The binder covers a mostly helical face of a nuclear transport factor 2 family protein from Hamadaea, where a nonpolar patch is bordered by charged side chains. It is an 86-residue minibinder that lays its strands across this surface. All structures and binding changes here are computed predictions, not measurements.

Target sequence: MTSVLPAPSATSRTGSTTAEADVRAMLRLWTTAEYRGLVDVVEEMLTDDFLGVDRAGQVLDKPAWVARRRDGRLFHTTFTVDHVDLRLHGDSAIAIGDHECAGHDQGETFGRRCRITAVGVRDGRLWKLASVHISEAPDQSGSSG

Starting binder sequence: MSLKERVMLAVRKIFRENGLDPDLLDKEGSPIEIETPNGDLLLFIFRDPSGDLLVVVLVVVEKDDDGDEDIRAVLFPYRRRRRRRR

Backbone model:
Amino acid sequence: MTSVLPAPSATSRTGSTTAEADVRAMLRLWTTAEYRGLVDVVEEMLTDDFLGVDRAGQVLDKPAWVARRRDGRLFHTTFTVDHVDLRLHGDSAIAIGDHECAGHDQGETFGRRCRITAVGVRDGRLWKLASVHISEAPDQSGSSG
Amino acid sequence: MSLKERVMLAVRKIFRENGLDPDLLDKEGSPIEIETPNGDLLLFIFRDPSGDLLVVVLVVVEKDDDGDEDIRAVLFPYRRRRRRRR
Repeated sequence: MTSVLPAPSATSRTGSTTAEADVRAMLRLWTTAEYRGLVDVVEEMLTDDFLGVDRAGQVLDKPAWVARRRDGRLFHTTFTVDHVDLRLHGDSAIAIGDHECAGHDQGETFGRRCRITAVGVRDGRLWKLASVHISEAPDQSGSSG
Repeated sequence: MSLKERVMLAVRKIFRENGLDPDLLDKEGSPIEIETPNGDLLLFIFRDPSGDLLVVVLVVVEKDDDGDEDIRAVLFPYRRRRRRRR
């Protein structure tokens, strides 16, 4: 009955690890690329099998995620992730943070405060985004920053 | 040494460590500087002449507990993924 996975050896003893810093750098690059509309950078940052859930609850694979940005349908005037709580599991990372996104989608202006879960995976020293899940803040007044 | 000079030294260093031609720093495919409220992020995007993405360098500038600026460069070697068609 017992399922015992080997505990990761202590990969960090104090403060941020190199892997944690690399994941945070990857997230900073991603949000910058999304905000600036650097679509080829966004495309390279996603794994081939990427799946994301956008702020509207739509499940998008990599081609769909990229296409919305490439065809000029979606662009951002705000795209941030803050207060990132990060967990490393070997070559995988789970990041949860406060996400603000605003911009235009098919001619409609939007602006929302959200929560995001981002999953990164590492191949060698290169972290890529395997998944994101963006959930709009429920009925609360948008008072958190 | 100014912050910009230190940043460029870090970029040249990570280029050398990764076997990249430092002449890319002087060519088209120009870097894009990204300013944040704290001035803590610079983004350098390098492309080949066809416009394909080669390398991105993210430079993160963080202040440590003493107020000194700690510069960390992270290289994303995106190299063109086109496979040979055979």

Each round mutates the parent sequence, meaning the best binder so far.

Problem: The binder's Phe76, on strand 4, rests against target Ala25, Met26, Leu29 and Leu126. Suppose we mutate phenylalanine 76 to valine. What happens to binding?

Solution: It is predicted to weaken greatly, and the mutation is dropped. No reliable bound arrangement emerges. Valine is probably too short to fill the nonpolar space that the ring occupies.

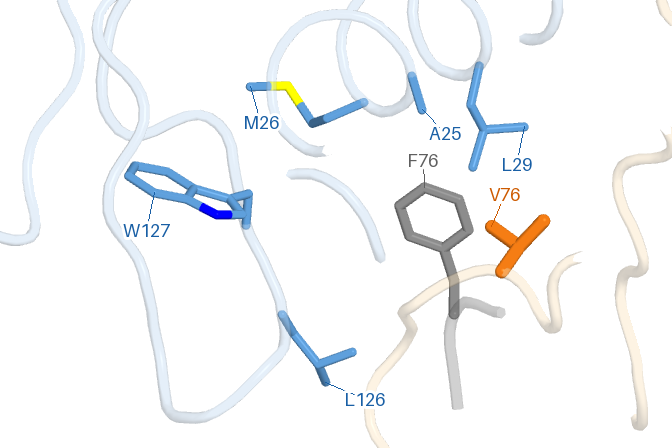
Phenylalanine 76 to valine, with the old side chain gray, the new one orange, and target Ala25, Met26, Leu29 and Leu126 blue. The close-ups each come from a single predicted structure, whose polar contacts are dashed; only those that persist from model to model count as bonds in the text.

Problem: The binder's Leu43, on strand 2, touches target Leu29. Tell me whether leucine 43 to phenylalanine affects binding.

Solution: It seems to: predicted binding falls sharply, so leucine stays. The variant cannot be placed with confidence, which suggests that a rigid ring fits poorly where the two leucines meet.

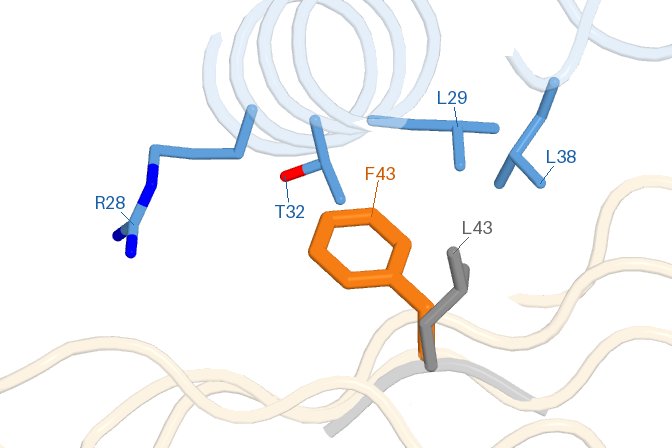
Leucine 43 to phenylalanine, overlaid on the parent's pose, near target Arg28, Leu29, Thr32 and Leu38.

Problem: True or false: leucine 43 to tyrosine, at that same contact with target Leu29, would boost affinity.

Solution: False; predicted affinity drops steeply, and the parent sequence stands. Placement is again uncertain. Both aromatic replacements fare badly, so ring bulk is a likelier cause than tyrosine's hydroxyl.

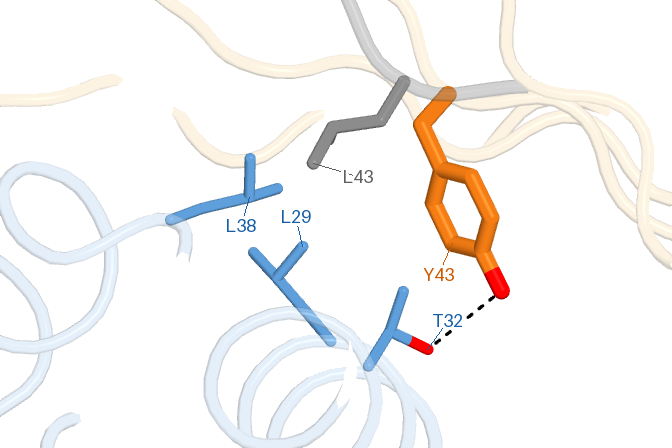
Leucine 43 to tyrosine beside target Leu29, Thr32 and Leu38.

Problem: This round combines glutamate 33 to methionine, aspartate 40 to phenylalanine and leucine 58 to glycine. On the binder's strands, Glu33 grazes target Arg36, Asp40 has no steady partner, and Leu58 brushes target Ala25, Arg28 and Leu29. Is this a gain-of-binding variant?

Solution: No, it loses much of its predicted binding and is discarded. No dependable complex forms in the model. Glycine may loosen strand 3, though the three effects cannot be separated.

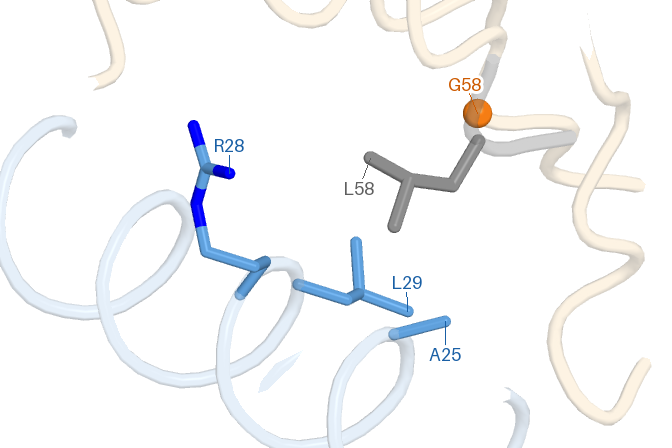
Leucine 58 to glycine, overlaid on the parent's pose, near target Ala25, Arg28 and Leu29.

Problem: The binder's Glu35, on strand 1, makes no lasting target contact. Describe how the glutamate 35 to proline variant binds compared with the parent sequence.

Solution: It is predicted to bind more tightly and becomes the parent sequence. Pro35 has no steady partner either, but the binder shifts: its Leu54 and Val56 meet target Val41, while its Leu53 leaves target Glu44. Proline restricts the backbone, so the benefit may come indirectly from how the strands sit.

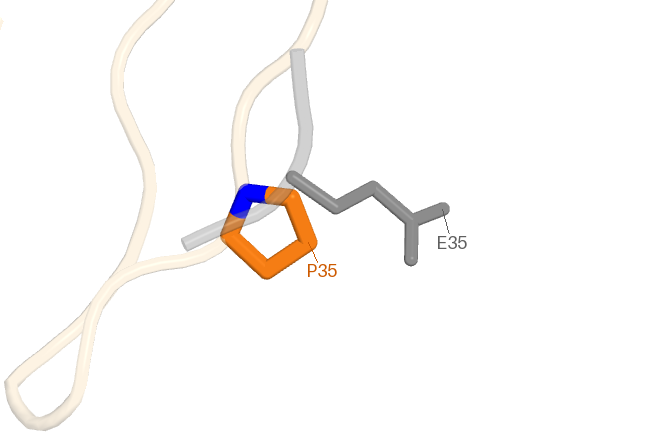
Glutamate 35 to proline, with no target residue near enough to draw.

Problem: Binder Leu58 now lies against target Ala25 and Arg28, while loop residues Pro77 and Arg79 touch target Ala7 and Leu5, respectively. Should I expect leucine 58 to phenylalanine, proline 77 to isoleucine and arginine 79 to threonine to boost binding?

Solution: No, expect a large decline; none is kept. The model finds no convincing placement. Crowding at position 58 or a reshaped loop could be responsible.

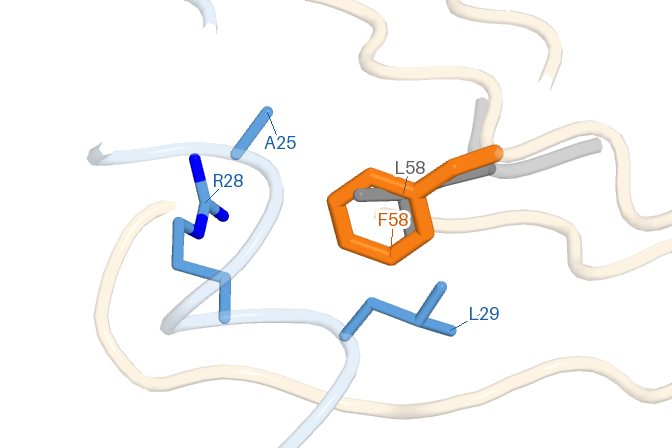
Leucine 58 to phenylalanine beside target Ala25, Arg28 and Leu29.

Problem: Suppose we introduce leucine 42 to phenylalanine, tyrosine 78 to phenylalanine and arginine 81 to lysine. Of these, only the loop residue Tyr78 has steady contacts, with target Leu29, Glu44, Met45, Leu126 and Lys128. What happens to binding?

Solution: It is predicted to improve, and all three join the parent sequence. Phe78 keeps those partners except Lys128. The binder shifts, bringing its Leu53 onto target Val41 and Glu44 and taking its Leu54 and Val56 off Val41. Shedding the hydroxyl may suit the largely nonpolar site, but no single mutation can take the credit.

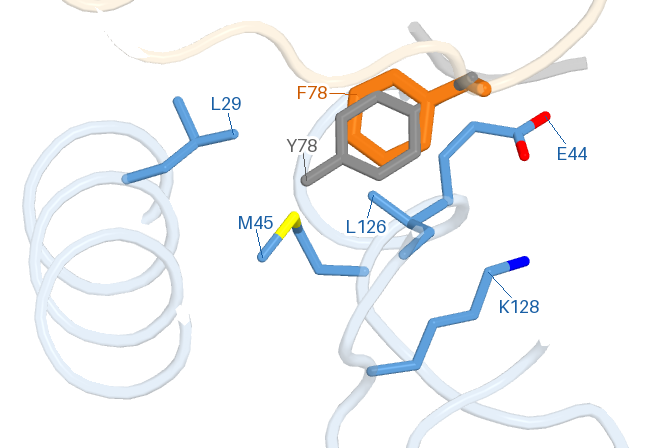
Tyrosine 78 to phenylalanine among target Leu29, Glu44, Met45, Leu126 and Lys128.

Problem: Tell me whether leucine 53 to alanine, arginine 72 to aspartate and phenylalanine 76 to leucine affect binding. Binder Leu53 touches target Val41 and Glu44, Arg72 has no steady partner, and Phe76 covers target Ala25, Met26, Leu29 and Leu126.

Solution: They seem to: computed binding is far weaker, and the set is rejected. With no trustworthy pose to inspect, a reasonable guess is that shrinking two nonpolar side chains removes too much packing.

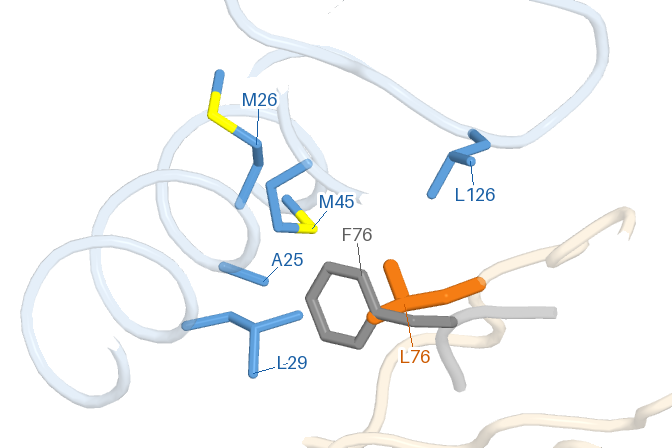
Phenylalanine 76 to leucine among target Ala25, Met26, Leu29, Met45 and Leu126.

Problem: True or false: glutamate 17 to serine, glutamate 62 to aspartate and phenylalanine 76 to leucine would raise affinity. Binder Glu17, on helix 1, grazes target Arg13; Glu62, on strand 3, grazes target Arg28; Phe76 sits as before.

Solution: False; predicted affinity plunges, and the parent sequence stands. The complex is again unresolved. Leu76 is common to this round and the previous one, making it a suspect without proving it the cause.

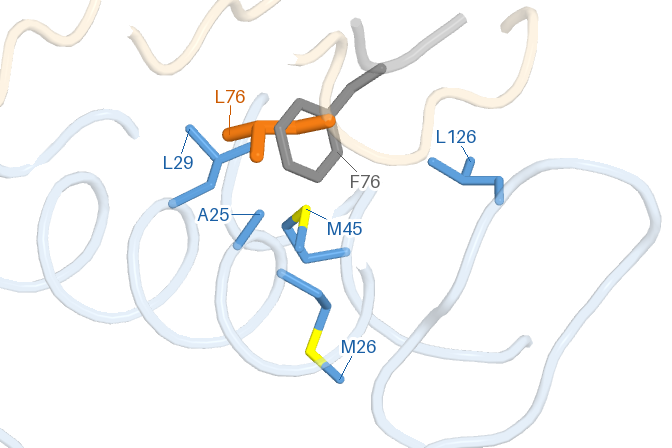
Phenylalanine 76 to leucine, overlaid on the parent's pose, near target Ala25, Met26, Leu29 and Leu126.

Problem: Binder Arg47, on strand 2, forms a salt bridge with target Asp40, and Glu62 skims target Arg28. Should arginine 47 to glycine with glutamate 62 to tyrosine be considered a gain-of-binding variant?

Solution: No, it loses predicted binding and is set aside. Tyr62 reaches target Ala7, but the salt bridge disappears, and a shift pulls binder Leu53 off target Val41 and Glu44. The new contact probably cannot repay those losses.

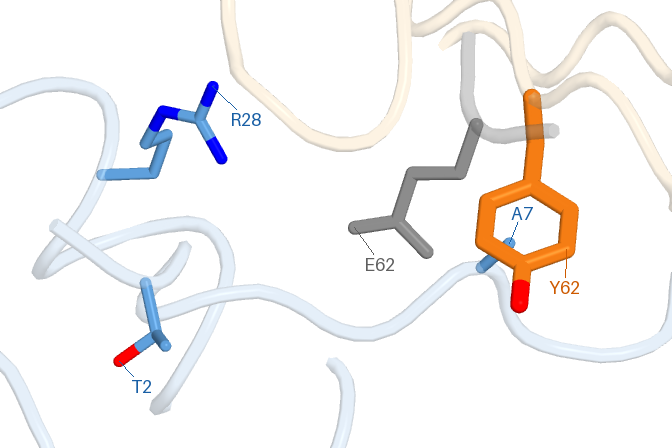
Glutamate 62 to tyrosine with target Thr2, Ala7 and Arg28.

Problem: Describe how phenylalanine 76 to tyrosine, at the contact with target Ala25, Met26, Leu29 and Leu126, compares with the parent sequence.

Solution: It is predicted to bind far more weakly and is not kept. Tyr76 holds target Leu29 and Leu126 and gains Met45, but leaves Ala25 and Met26. As the pose shifts, binder Ile32 loses target Leu38, binder Leu53 loses target Glu44, and binder Leu58 trades target Arg28 for Ala25. The nonpolar site probably accommodates a hydroxyl poorly.

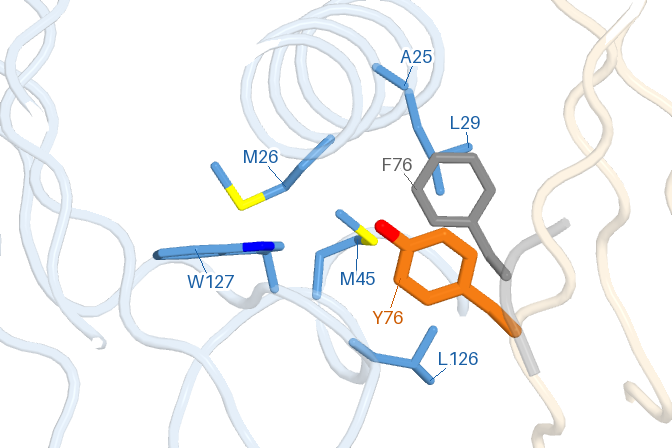
Phenylalanine 76 to tyrosine among target Ala25, Met26, Leu29, Met45 and Leu126.

Problem: Binder Glu17 only just reaches target Arg13. Should I expect glutamate 17 to glutamine to boost binding?

Solution: No, expect little change; the parent sequence is retained. Gln17 has no steady partner, and the original charge apparently contributes little at this fringe.

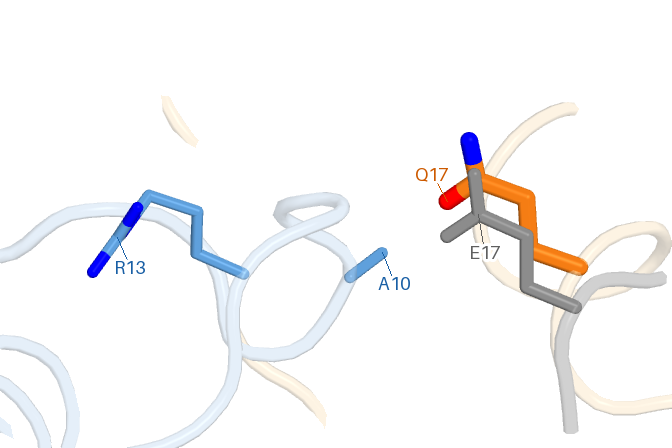
Glutamate 17 to glutamine near target Ala10 and Arg13.

Problem: Binder Phe78 nestles against target Leu29, Glu44, Met45 and Leu126, while Asp64, on strand 3, has no stable contact. Suppose we mutate aspartate 64 to leucine and phenylalanine 78 to isoleucine. What happens?

Solution: Predicted binding weakens greatly, and both are dropped. Leu64 finds no partner, Ile78 retains only target Glu44, and a shift separates binder Ile34 from target Arg36. Isoleucine probably lacks the ring's reach.

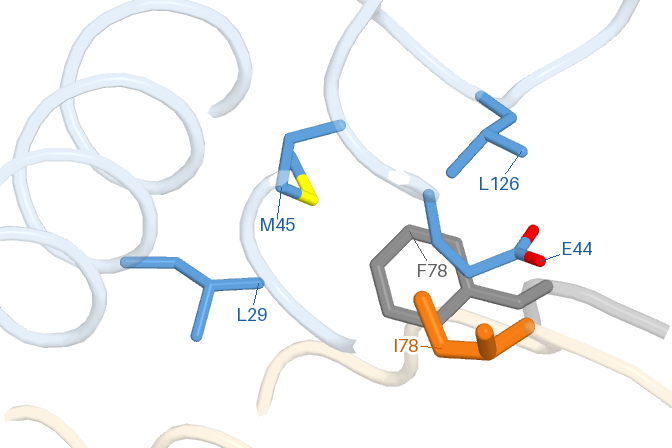
Phenylalanine 78 to isoleucine beside target Leu29, Glu44, Met45 and Leu126.

Problem: Tell me whether aspartate 64 to isoleucine, proline 77 to aspartate and phenylalanine 78 to tryptophan affect binding. Binder Pro77 grazes target Leu126, with Asp64 and Phe78 placed as before.

Solution: They appear to: modelled binding is much weaker, so none is kept. Ile64 makes no steady contact and Asp77 still grazes Leu126. Trp78 keeps target Glu44, Met45 and Leu126 but misses Leu29, and binder Leu53 slips off Glu44. The larger ring may seat poorly, though the other mutations could contribute.

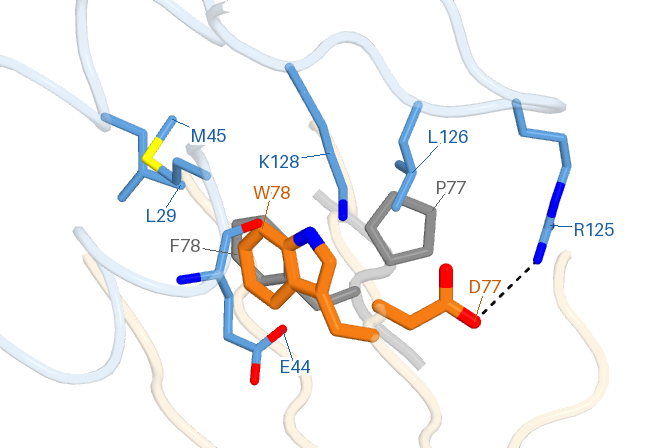
Phenylalanine 78 to tryptophan and proline 77 to aspartate near target Leu29, Glu44, Met45 and Leu126.

Problem: True or false: arginine 47 to glutamine, lysine 63 to glutamate and phenylalanine 78 to valine would boost affinity. Binder Arg47 pairs with target Asp40, Lys63 has no steady partner, and Phe78 occupies its site by target Leu29 and Met45.

Solution: False; predicted affinity falls a long way, and the set is discarded. No credible pose emerges, plausibly because a salt bridge and a packed ring are removed together.

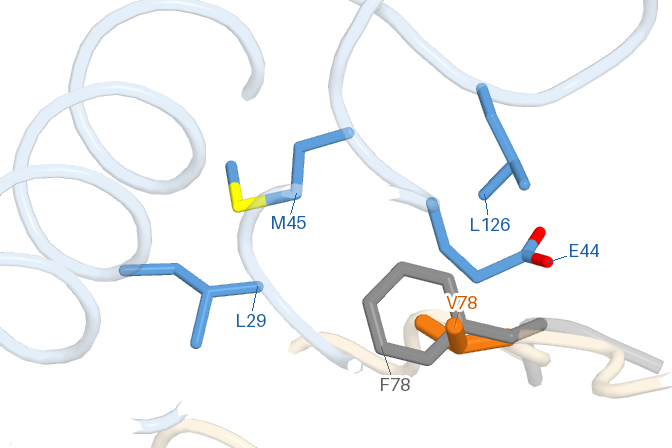
Phenylalanine 78 to valine beside target Leu29, Glu44, Met45 and Leu126.

Problem: Binder Asp65 lies in a loop without lasting target contact. Should aspartate 65 to glutamate count as a gain-of-binding variant?

Solution: No, it is predicted to be about neutral and is not adopted. The pose moves, but Glu65 keeps the same charge and still lacks a partner, which may explain why little changes.

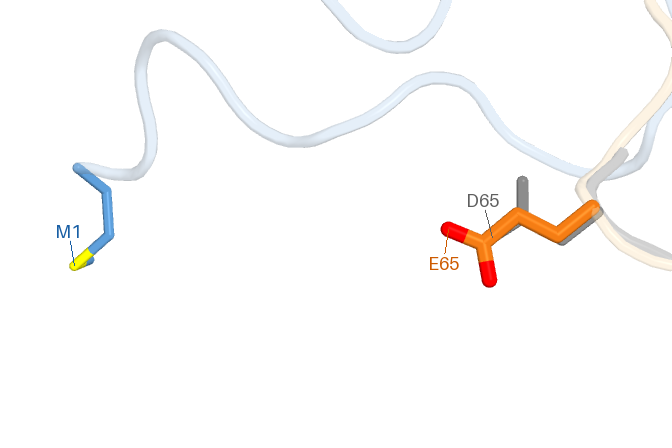
Aspartate 65 to glutamate with target Met1.

Problem: Binder Ile71, on strand 4, has no steady contact, while Phe78 touches target Leu29, Glu44, Met45 and Leu126. Describe how isoleucine 71 to phenylalanine with phenylalanine 78 to lysine compares with the parent sequence.

Solution: It is predicted to bind far more weakly and is rejected. Its position on the target is uncertain. Lysine could in principle pair with target Glu44, but burying a charge among nonpolar neighbours probably costs more.

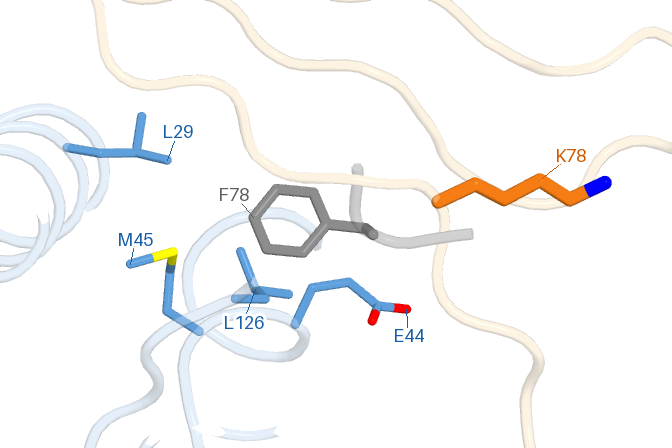
Phenylalanine 78 to lysine, overlaid on the parent's pose, near target Leu29, Glu44, Met45 and Leu126.

Problem: Binder Ile34, on strand 1, leans on target Arg36, and Val56, on strand 3, on target Leu29. Should I expect isoleucine 34 to glutamate and valine 56 to proline to boost binding?

Solution: Yes, a boost is predicted, and both enter the parent sequence. Glu34 lies against target Tyr35 and Arg36, forming a salt bridge with the arginine, while Pro56 touches target Leu29 and Val41. In the shifted pose, binder Leu54 meets target Asp40 and Val41, binder Phe78 reaches target Lys128, and binder Leu53 releases Val41 and Glu44. Charge pairing and repacking may both help; their shares are unknown.

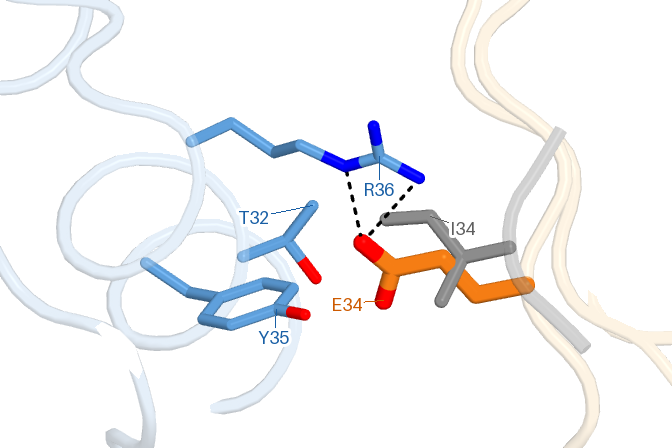
Isoleucine 34 to glutamate beside target Thr32, Tyr35 and Arg36.

Problem: In this new parent sequence, Phe76 still covers target Ala25, Met26, Leu29 and Leu126. Suppose phenylalanine 76 to tyrosine is introduced here. What happens to binding?

Solution: It is predicted to weaken, so phenylalanine stays. Tyr76 holds only target Leu29, and binder Ile32, Val74 and Phe78 lose target Leu38, Ala25 and Leu29, respectively. The hydroxyl again seems to disturb packing well beyond its own site.

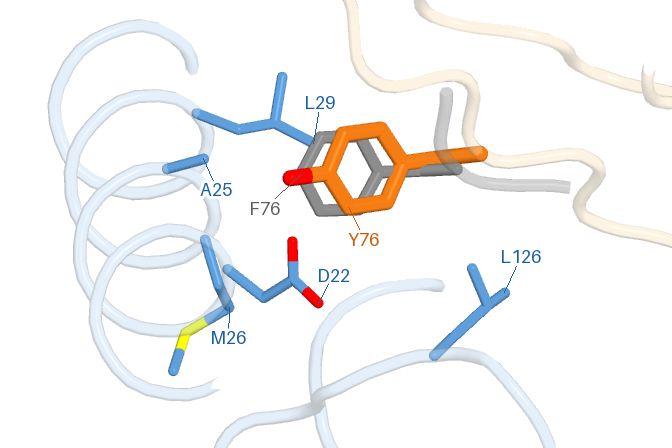
Phenylalanine 76 to tyrosine among target Asp22, Ala25, Met26, Leu29 and Leu126.

The best design overall carries Glu34, Pro35, Phe42, Pro56, Phe78 and Lys81. It is predicted to bind far better than the starting binder, with a confidently modelled interface.

Final binder sequence: MSLKERVMLAVRKIFRENGLDPDLLDKEGSPIEEPTPNGDLFLFIFRDPSGDLLVPVLVVVEKDDDGDEDIRAVLFPFRRKRRRRR

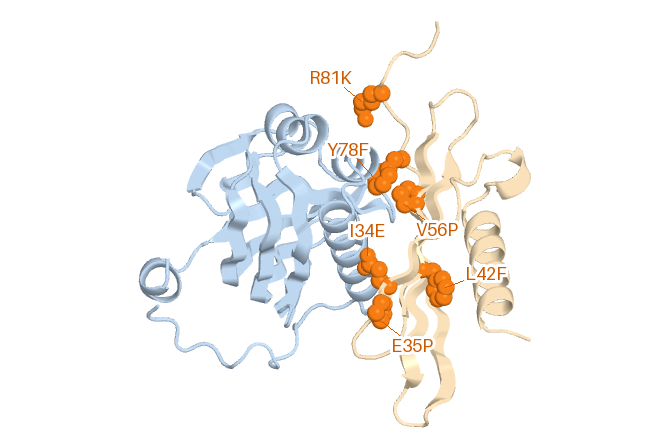
The final complex, with the target pale blue, the binder pale orange, and side chains that differ from the start as orange spheres.

Against this target, the predictions favor plain aromatic rings at binder positions 76 and 78, covering the nonpolar patch of target Ala25, Met26, Leu29, Met45 and Leu126. The case for Phe76 is firmest, since valine and tyrosine each lower predicted binding on their own. Phe78 also looks preferable to isoleucine, valine, tryptophan or lysine, although those replacements all come with other mutations. Beside the rings, the predictions favor leucine over an aromatic residue at position 43, against target Leu29 and Thr32, and more tentatively at position 58, against target Ala25 and Arg28.

Around that core, they favor complementary charges: binder Glu34 with target Arg36, and binder Arg47 with target Asp40. Binder Arg80 also pairs with target Asp40, Glu43 and Glu44 in the final model, though no round tests it. Proline is favored at position 35, apparently through backbone shape, and is accommodated at 56 alongside Glu34. The changes to avoid are shrinking either central ring, adding a hydroxyl or charge to the nonpolar patch, and crowding its edge with bulkier side chains.